# Fitting a minibinder to bacterial 3-dehydroquinate dehydratase

A surface where helix, strand and loop meet poses a mixed chemical problem. A binder must cover nonpolar side chains without crowding them, while offering hydrogen bonds to the polar groups it takes away from water. Here that surface belonged to bacterial 3-dehydroquinate dehydratase, and the binder was a protein of 81 residues.

Target sequence: MKDKIYIINGPNLNKLGTREPDKYGSLNLQEIEDMCKNKCDQLNLSCVFFQSNIEGEIVNKIHDAIDENIKAIIINAAAYTHTSIAILDALKMFQGIVIEVHITNIHSREEFRHHSFISKVAQGVIAGFGEESYLMAIDYLYKLNNKKV

Starting binder sequence: NPLFDGVTIHIFIEDDKLVLERYDPDGNLLFEFEIALPPETAPTGLSLYTDSNGSHVAFFRLRNGNWAALAFKRKVIIRER

All structures and effects on binding were computed rather than measured. Each variant was built on the best design so far, beginning with the starting binder, which had no reliably predicted position on the target. Substitutions always refer to the binder.

## 1. Asp51 to His

According to the prediction, Asp51 to His made the binder worse at holding the target. The substitution replaced a small acid in the binder's fourth strand with a larger, mostly neutral ring. Neither version could be placed with confidence, so contacts offered no explanation. Asp51 stayed.

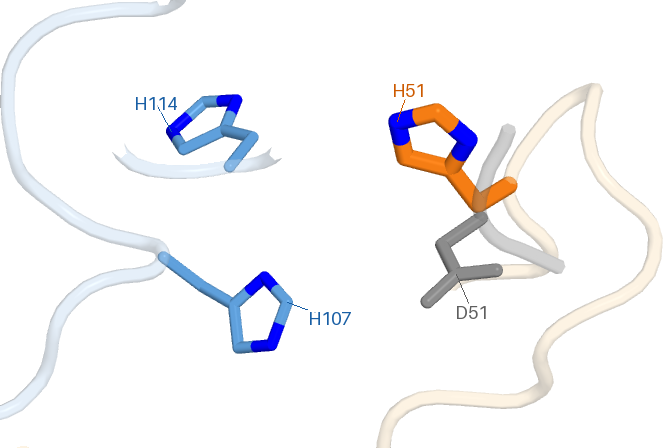
Asp51 to His is shown with the old side chain in gray, the new one in orange, and target His107 and His114 in blue. Each close-up shows one of several predicted models, with close polar atoms joined by dashes; the text follows the consensus of the predictions, so the two can differ.

## 2. Ala68 to Leu

With Ala68 changed to Leu, predicted binding dropped. Leucine put a branched hydrocarbon where the sixth strand had carried only a methyl group. The extra bulk may have been unwelcome, but the complex remained too uncertain to show this, and alanine was retained.

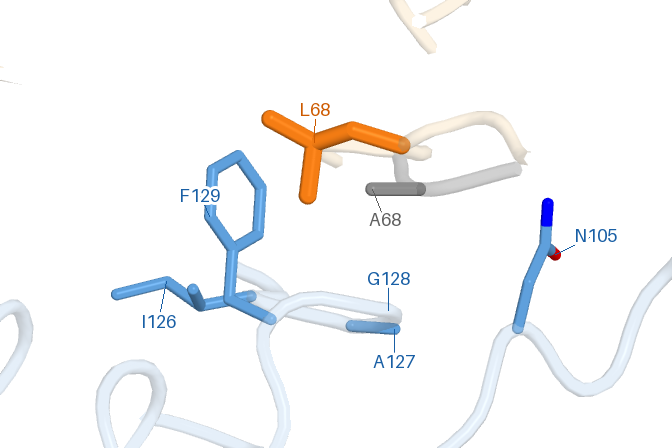
Ala68 to Leu is shown with target Asn105 and Ile126 through Phe129.

## 3. Phe31 to Tyr

The computed verdict on Phe31 to Tyr was a probable loss in affinity. This added a hydroxyl to a ring in the third strand. With still no dependable picture of the complex, the cause could not be traced, and the starting binder remained the best design so far.

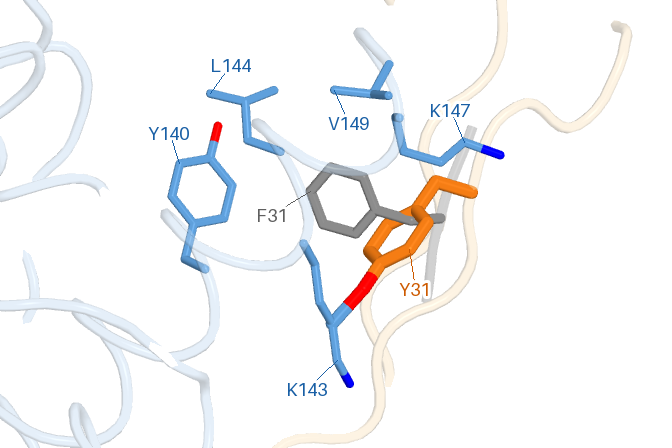
Phe31 to Tyr is shown with target Tyr140, Lys143, Leu144, Lys147 and Val149.

## 4. Ile35 to Phe

The Ile35 to Phe variant was predicted to perform better than the best design so far. The binder now took up a credible position, with Phe35, in its third strand, lying against the target's helical residues Met136 and Tyr140.

A phenyl ring reaches farther than isoleucine and pairs well with both methionine and other aromatic rings, which may have helped settle the binder against the helix. Phe35 was carried forward.

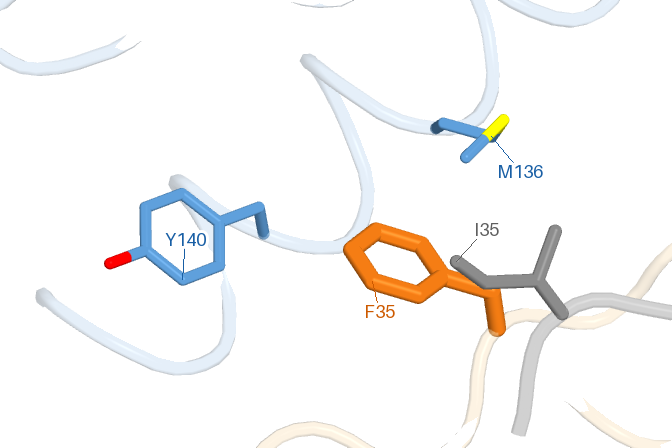
Ile35 to Phe is shown with target Met136 and Tyr140.

## 5. Phe31 to Trp

Phe31 to Trp weakened the binder's predicted hold. Phenylalanine had rested against target Lys143 and Leu144, and tryptophan kept these partners while adding Tyr140 and Val149. Elsewhere, however, binder Leu3 left target Lys147, and binder Phe4 left target Ile97 and Gln123.

The larger ring plausibly won its contacts by displacing the binder's N-terminal loop, a reminder to look beyond the substituted residue. Phe31 stayed.

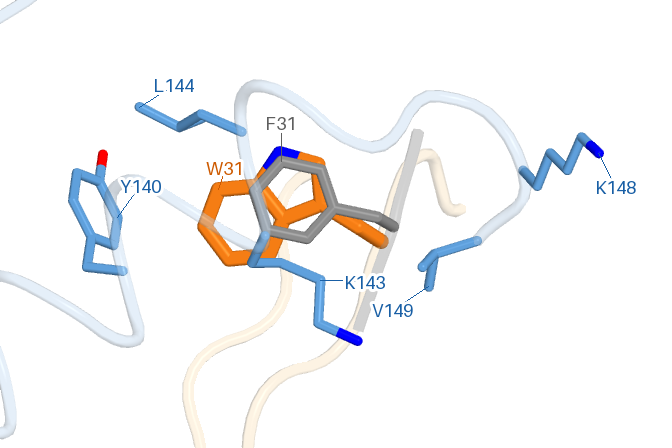
Phe31 to Trp is shown with target Tyr140, Lys143, Leu144, Lys148 and Val149.

## 6. Lys73 to Asp

Modelled binding fell when Lys73 became Asp. This loop lysine had lain against target Lys120, whereas aspartate found no lasting partner. Binder Leu3 also parted from target Lys147, and binder Phe4 from target Ile97.

An acid near a target lysine looks attractive on paper, but a salt bridge needs suitable geometry, and aspartate may simply have been too short. Lys73 was retained.

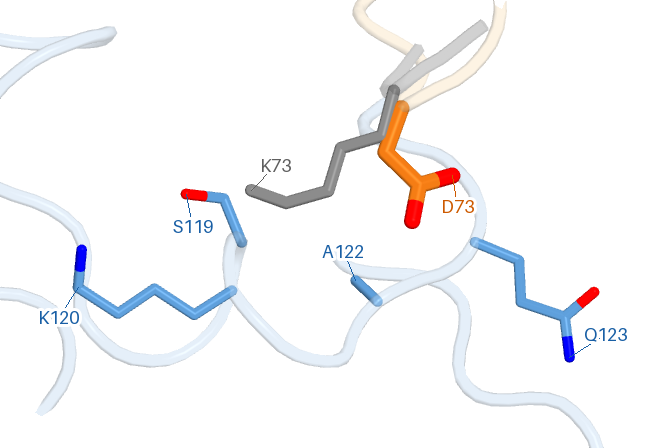
Lys73 to Asp is shown with target Ser119, Lys120, Ala122 and Gln123.

## 7. Ala68 to Tyr

For Ala68 to Tyr, the prediction pointed to a large loss in affinity. Alanine had fitted against target Gly128 and Phe129, and with tyrosine the binder could no longer be placed reliably.

Glycine lets a partner come very close to the backbone, so there was probably room for little more than a methyl group. That reading also fitted the earlier result with leucine. Ala68 stayed.

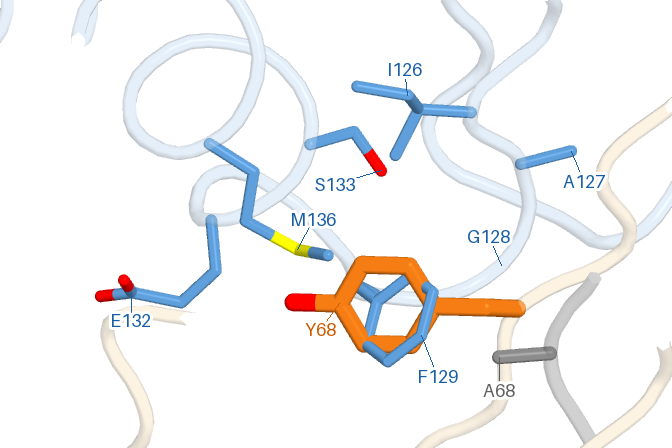
Ala68 to Tyr is laid onto the earlier design's pose, with target Ile126 through Phe129, Glu132, Ser133 and Met136.

## 8. Arg74 to Gln

In the prediction, the Arg74 to Gln variant outperformed the best design so far. The loop arginine had only grazed target Gln123, while glutamine formed a hydrogen bond to it. Binder Pro2 also met target Val149, although binder Lys73 no longer leaned on target Lys120.

A neutral amide can both donate and accept hydrogen bonds, and it probably suited this polar spot better than a long, charged side chain. Gln74 was carried forward.

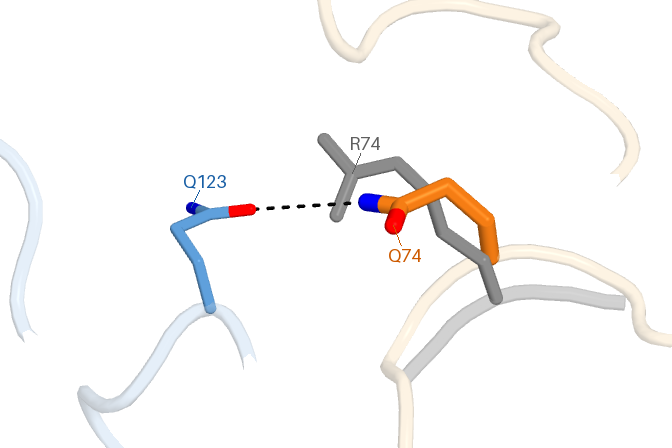
Arg74 to Gln is shown with target Gln123.

## 9. Gln74 to Leu

Gln74 to Leu was predicted to make the binder far worse at holding the target. The hydrogen bond to target Gln123 disappeared, and leucine made no persistent contact in its place. Binder Pro2 lost target Val149, and binder Phe35 lost target Tyr140.

These losses need not account for so large a fall, since a greasy side chain may itself have been unsuited to this loop's polar surroundings. Gln74 stayed.

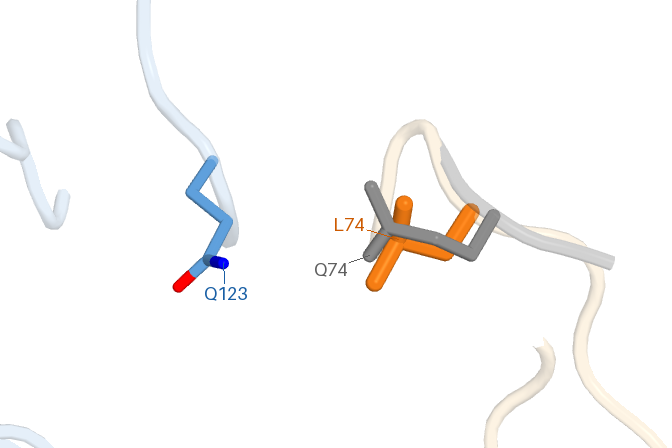
Gln74 to Leu is shown with target Gln123.

## 10. Pro2 to Ser

With Pro2 changed to Ser, computed binding stayed about level. Proline, in the N-terminal loop, had touched target Val149, while serine had no regular partner. Binder Phe35 again lost target Tyr140. Neither contact therefore seemed essential, but with no gain, Pro2 was kept.

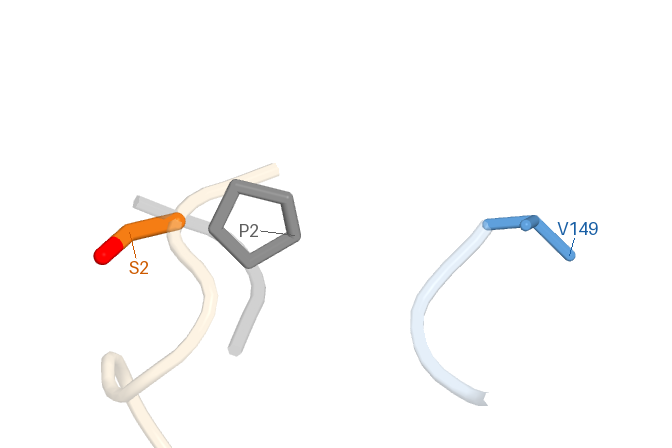
Pro2 to Ser is shown with target Val149.

## 11. Phe72 to His

The expected effect of Phe72 to His was a large loss in affinity. From the sixth strand, phenylalanine had pressed against target Gly124 and Tyr140, bridging a strand and a helix. Histidine merely brushed Gln123 and Tyr140. Binder Arg22 and Leu37 also lost their packing against target Leu144 and Glu132, respectively.

The smaller, more polar ring probably filled this space poorly, and a new hydrogen bond from binder Tyr49 to target His107 did not compensate. Phe72 stayed.

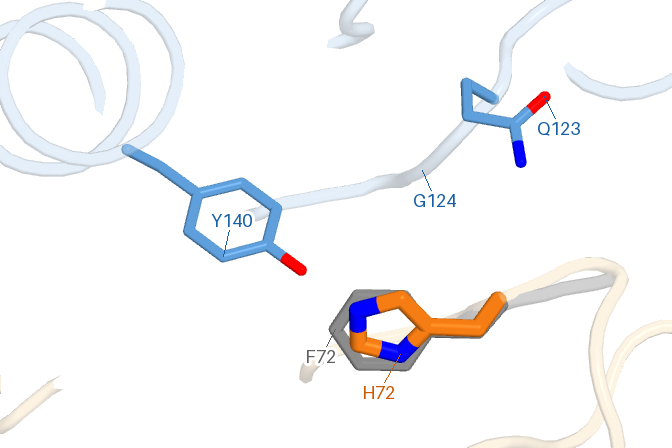
Phe72 to His is shown with target Gln123, Gly124 and Tyr140.

## 12. Gln74 to Ser

The Gln74 to Ser variant was predicted to perform on par with the best design so far. Serine gave up the hydrogen bond to target Gln123, and binder Pro2 left target Val149. Meanwhile, binder Arg22 settled against target Tyr140, and binder Lys73 against target Lys120.

The hydrogen bond was thus dispensable, perhaps because the new packing offset it. Taken with arginine and leucine, serine suggested that this position preferred an uncharged polar residue. Gln74 was retained.

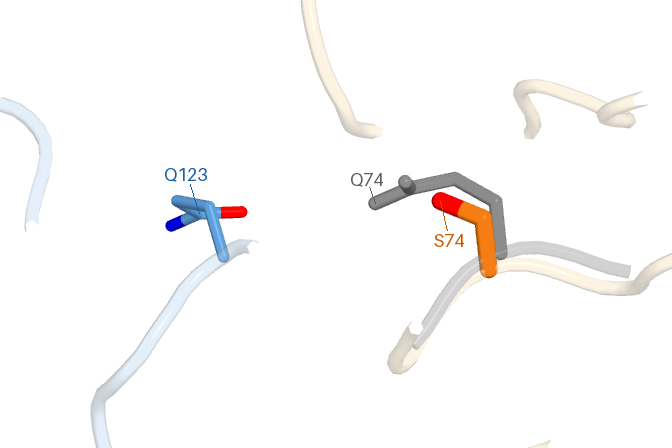
Gln74 to Ser is shown with target Gln123.

## 13. Leu18 to Tyr, Arg22 to Ile and Phe31 to Tyr

Together, Leu18 to Tyr, Arg22 to Ile and Phe31 to Tyr greatly weakened the predicted hold. In the second strand, Tyr18 lay against target Phe129 as leucine had. Arg22, in the same strand, had hydrogen-bonded to target Tyr140 and rested on Leu144, but isoleucine scarcely reached either. Tyr31 kept phenylalanine's contacts with target Lys143, Leu144 and Lys147 and added a hydrogen bond to the Leu144 backbone.

Among other shifts, binder Leu20 lost target Tyr140, and binder Phe4 traded target Ile97 for Leu144. Losing arginine's reach and polar tip was a plausible cause, but it was not tested alone, and Tyr31 had already been unfavorable in the starting binder. None of these substitutions was kept.

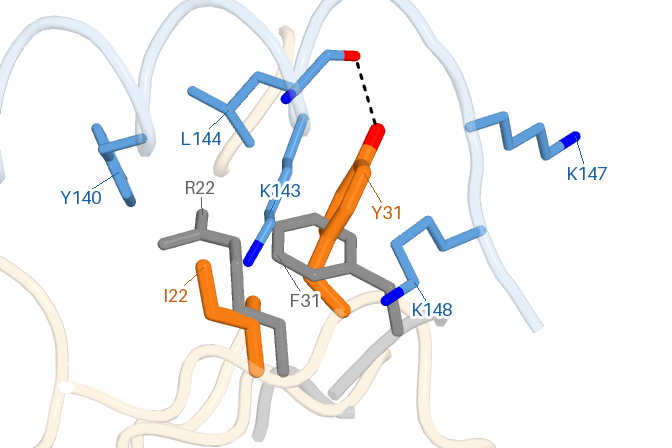
Phe31 to Tyr and Arg22 to Ile are shown with target Tyr140, Lys143, Leu144, Lys147 and Lys148.

## 14. Leu20 to Phe, Ala36 to Val and Phe72 to Asp

Predicted binding dropped steeply with Leu20 to Phe, Ala36 to Val and Phe72 to Asp. Beforehand, Leu20 in the second strand had contacted target Tyr140, Ala36 in a loop had skimmed target Glu132, and Phe72 had covered target Gly124 and Tyr140. Afterward, no trustworthy arrangement of the complex remained.

Burying a charge in place of a phenyl ring is usually costly, and the histidine result made position 72 a suspect, although the other substitutions could have contributed. The variant was set aside.

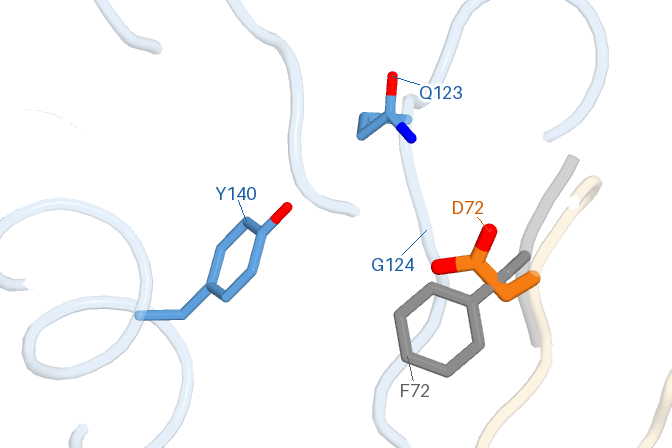
Phe72 to Asp is shown with target Gln123, Gly124 and Tyr140.

## 15. Phe33 to Ile

The computed verdict on Phe33 to Ile was a large gain in affinity. In the third strand, phenylalanine had contacted target Asp139, Tyr140 and Lys143, and isoleucine kept only Tyr140 and Lys143. Binder Arg22 gained packing against target Tyr140 as binder Phe35 lost it, and binder Pro2 left target Val149.

Isoleucine is compact and favors strands, so it may have let the sheet sit more comfortably against the helix. The contacts alone did not explain the size of the gain. Ile33 was carried forward.

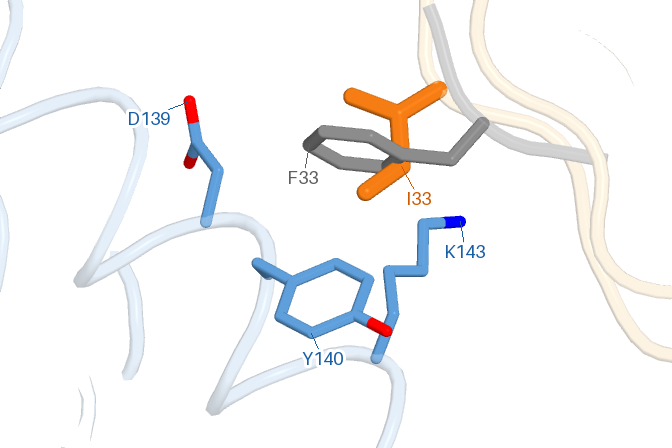
Phe33 to Ile is shown with target Asp139, Tyr140 and Lys143.

## 16. Ser55 to Asn, Phe60 to Ile and Trp67 to Thr

The variant combining Ser55 to Asn, Phe60 to Ile and Trp67 to Thr was predicted to perform better than the best design so far. In the fifth strand, Asn55 hydrogen-bonded to the backbone of target Ser119, where serine had lacked a stable partner, while Ile60 gave up most of phenylalanine's contact with target Phe129. In the sixth strand, Trp67 had only grazed target Asn105, Ser108 and Gly128, whereas threonine hydrogen-bonded to Asn105.

Well-placed polar groups may have outweighed the lost packing, but no single substitution could be credited. All three were kept.

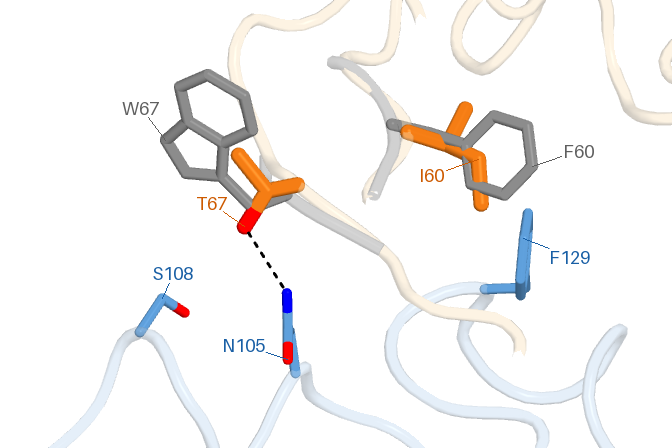
Trp67 to Thr and Phe60 to Ile are shown with target Asn105, Ser108 and Phe129.

## The resulting design

The last variant was the best overall and was predicted to bind far better than the starting binder. It carried the new residues Ile33, Phe35, Asn55, Ile60, Thr67 and Gln74.

Final sequence: NPLFDGVTIHIFIEDDKLVLERYDPDGNLLFEIEFALPPETAPTGLSLYTDSNGNHVAFIRLRNGNTAALAFKQKVIIRER

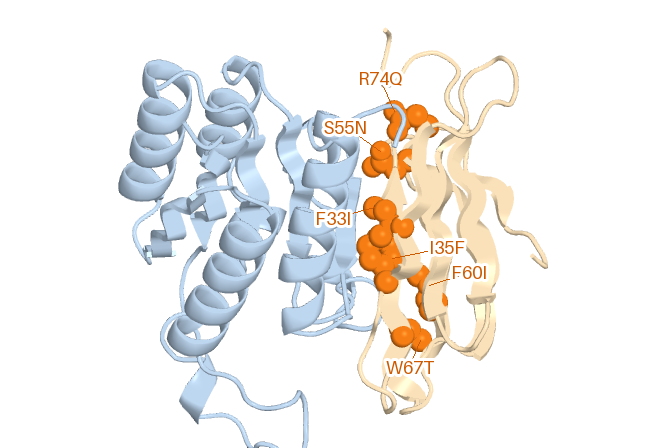
The whole final complex is shown with the target in pale blue, the binder in pale orange, and side chains that differ from the start as orange spheres.

## What this target wants from a binder

The predictions favored a binder strand paired with the target's, with backbone hydrogen bonds joining binder Ala69 and Ala71 to target Ala127 and Val125. Along that strand, they preferred a small alanine at position 68 and a nonpolar phenyl ring at 72.

Against the target helix bearing Met136, Tyr140, Lys143 and Leu144, they favored hydrophobic side chains of matched size: phenylalanine at binder positions 31 and 35, and the smaller isoleucine at 33. Nearby, binder Arg22 supplied both packing and a hydrogen bond to target Tyr140.

Around this core, the favored design was polar, with lysine at 73, an uncharged glutamine at 74 (where serine did about as well), and Asn55 and Thr67, which were supported only as part of a combined change. The predictions argued against bulk at 68, polar or charged replacements at 72, tyrosine or tryptophan at 31, aspartate at 73 and leucine at 74.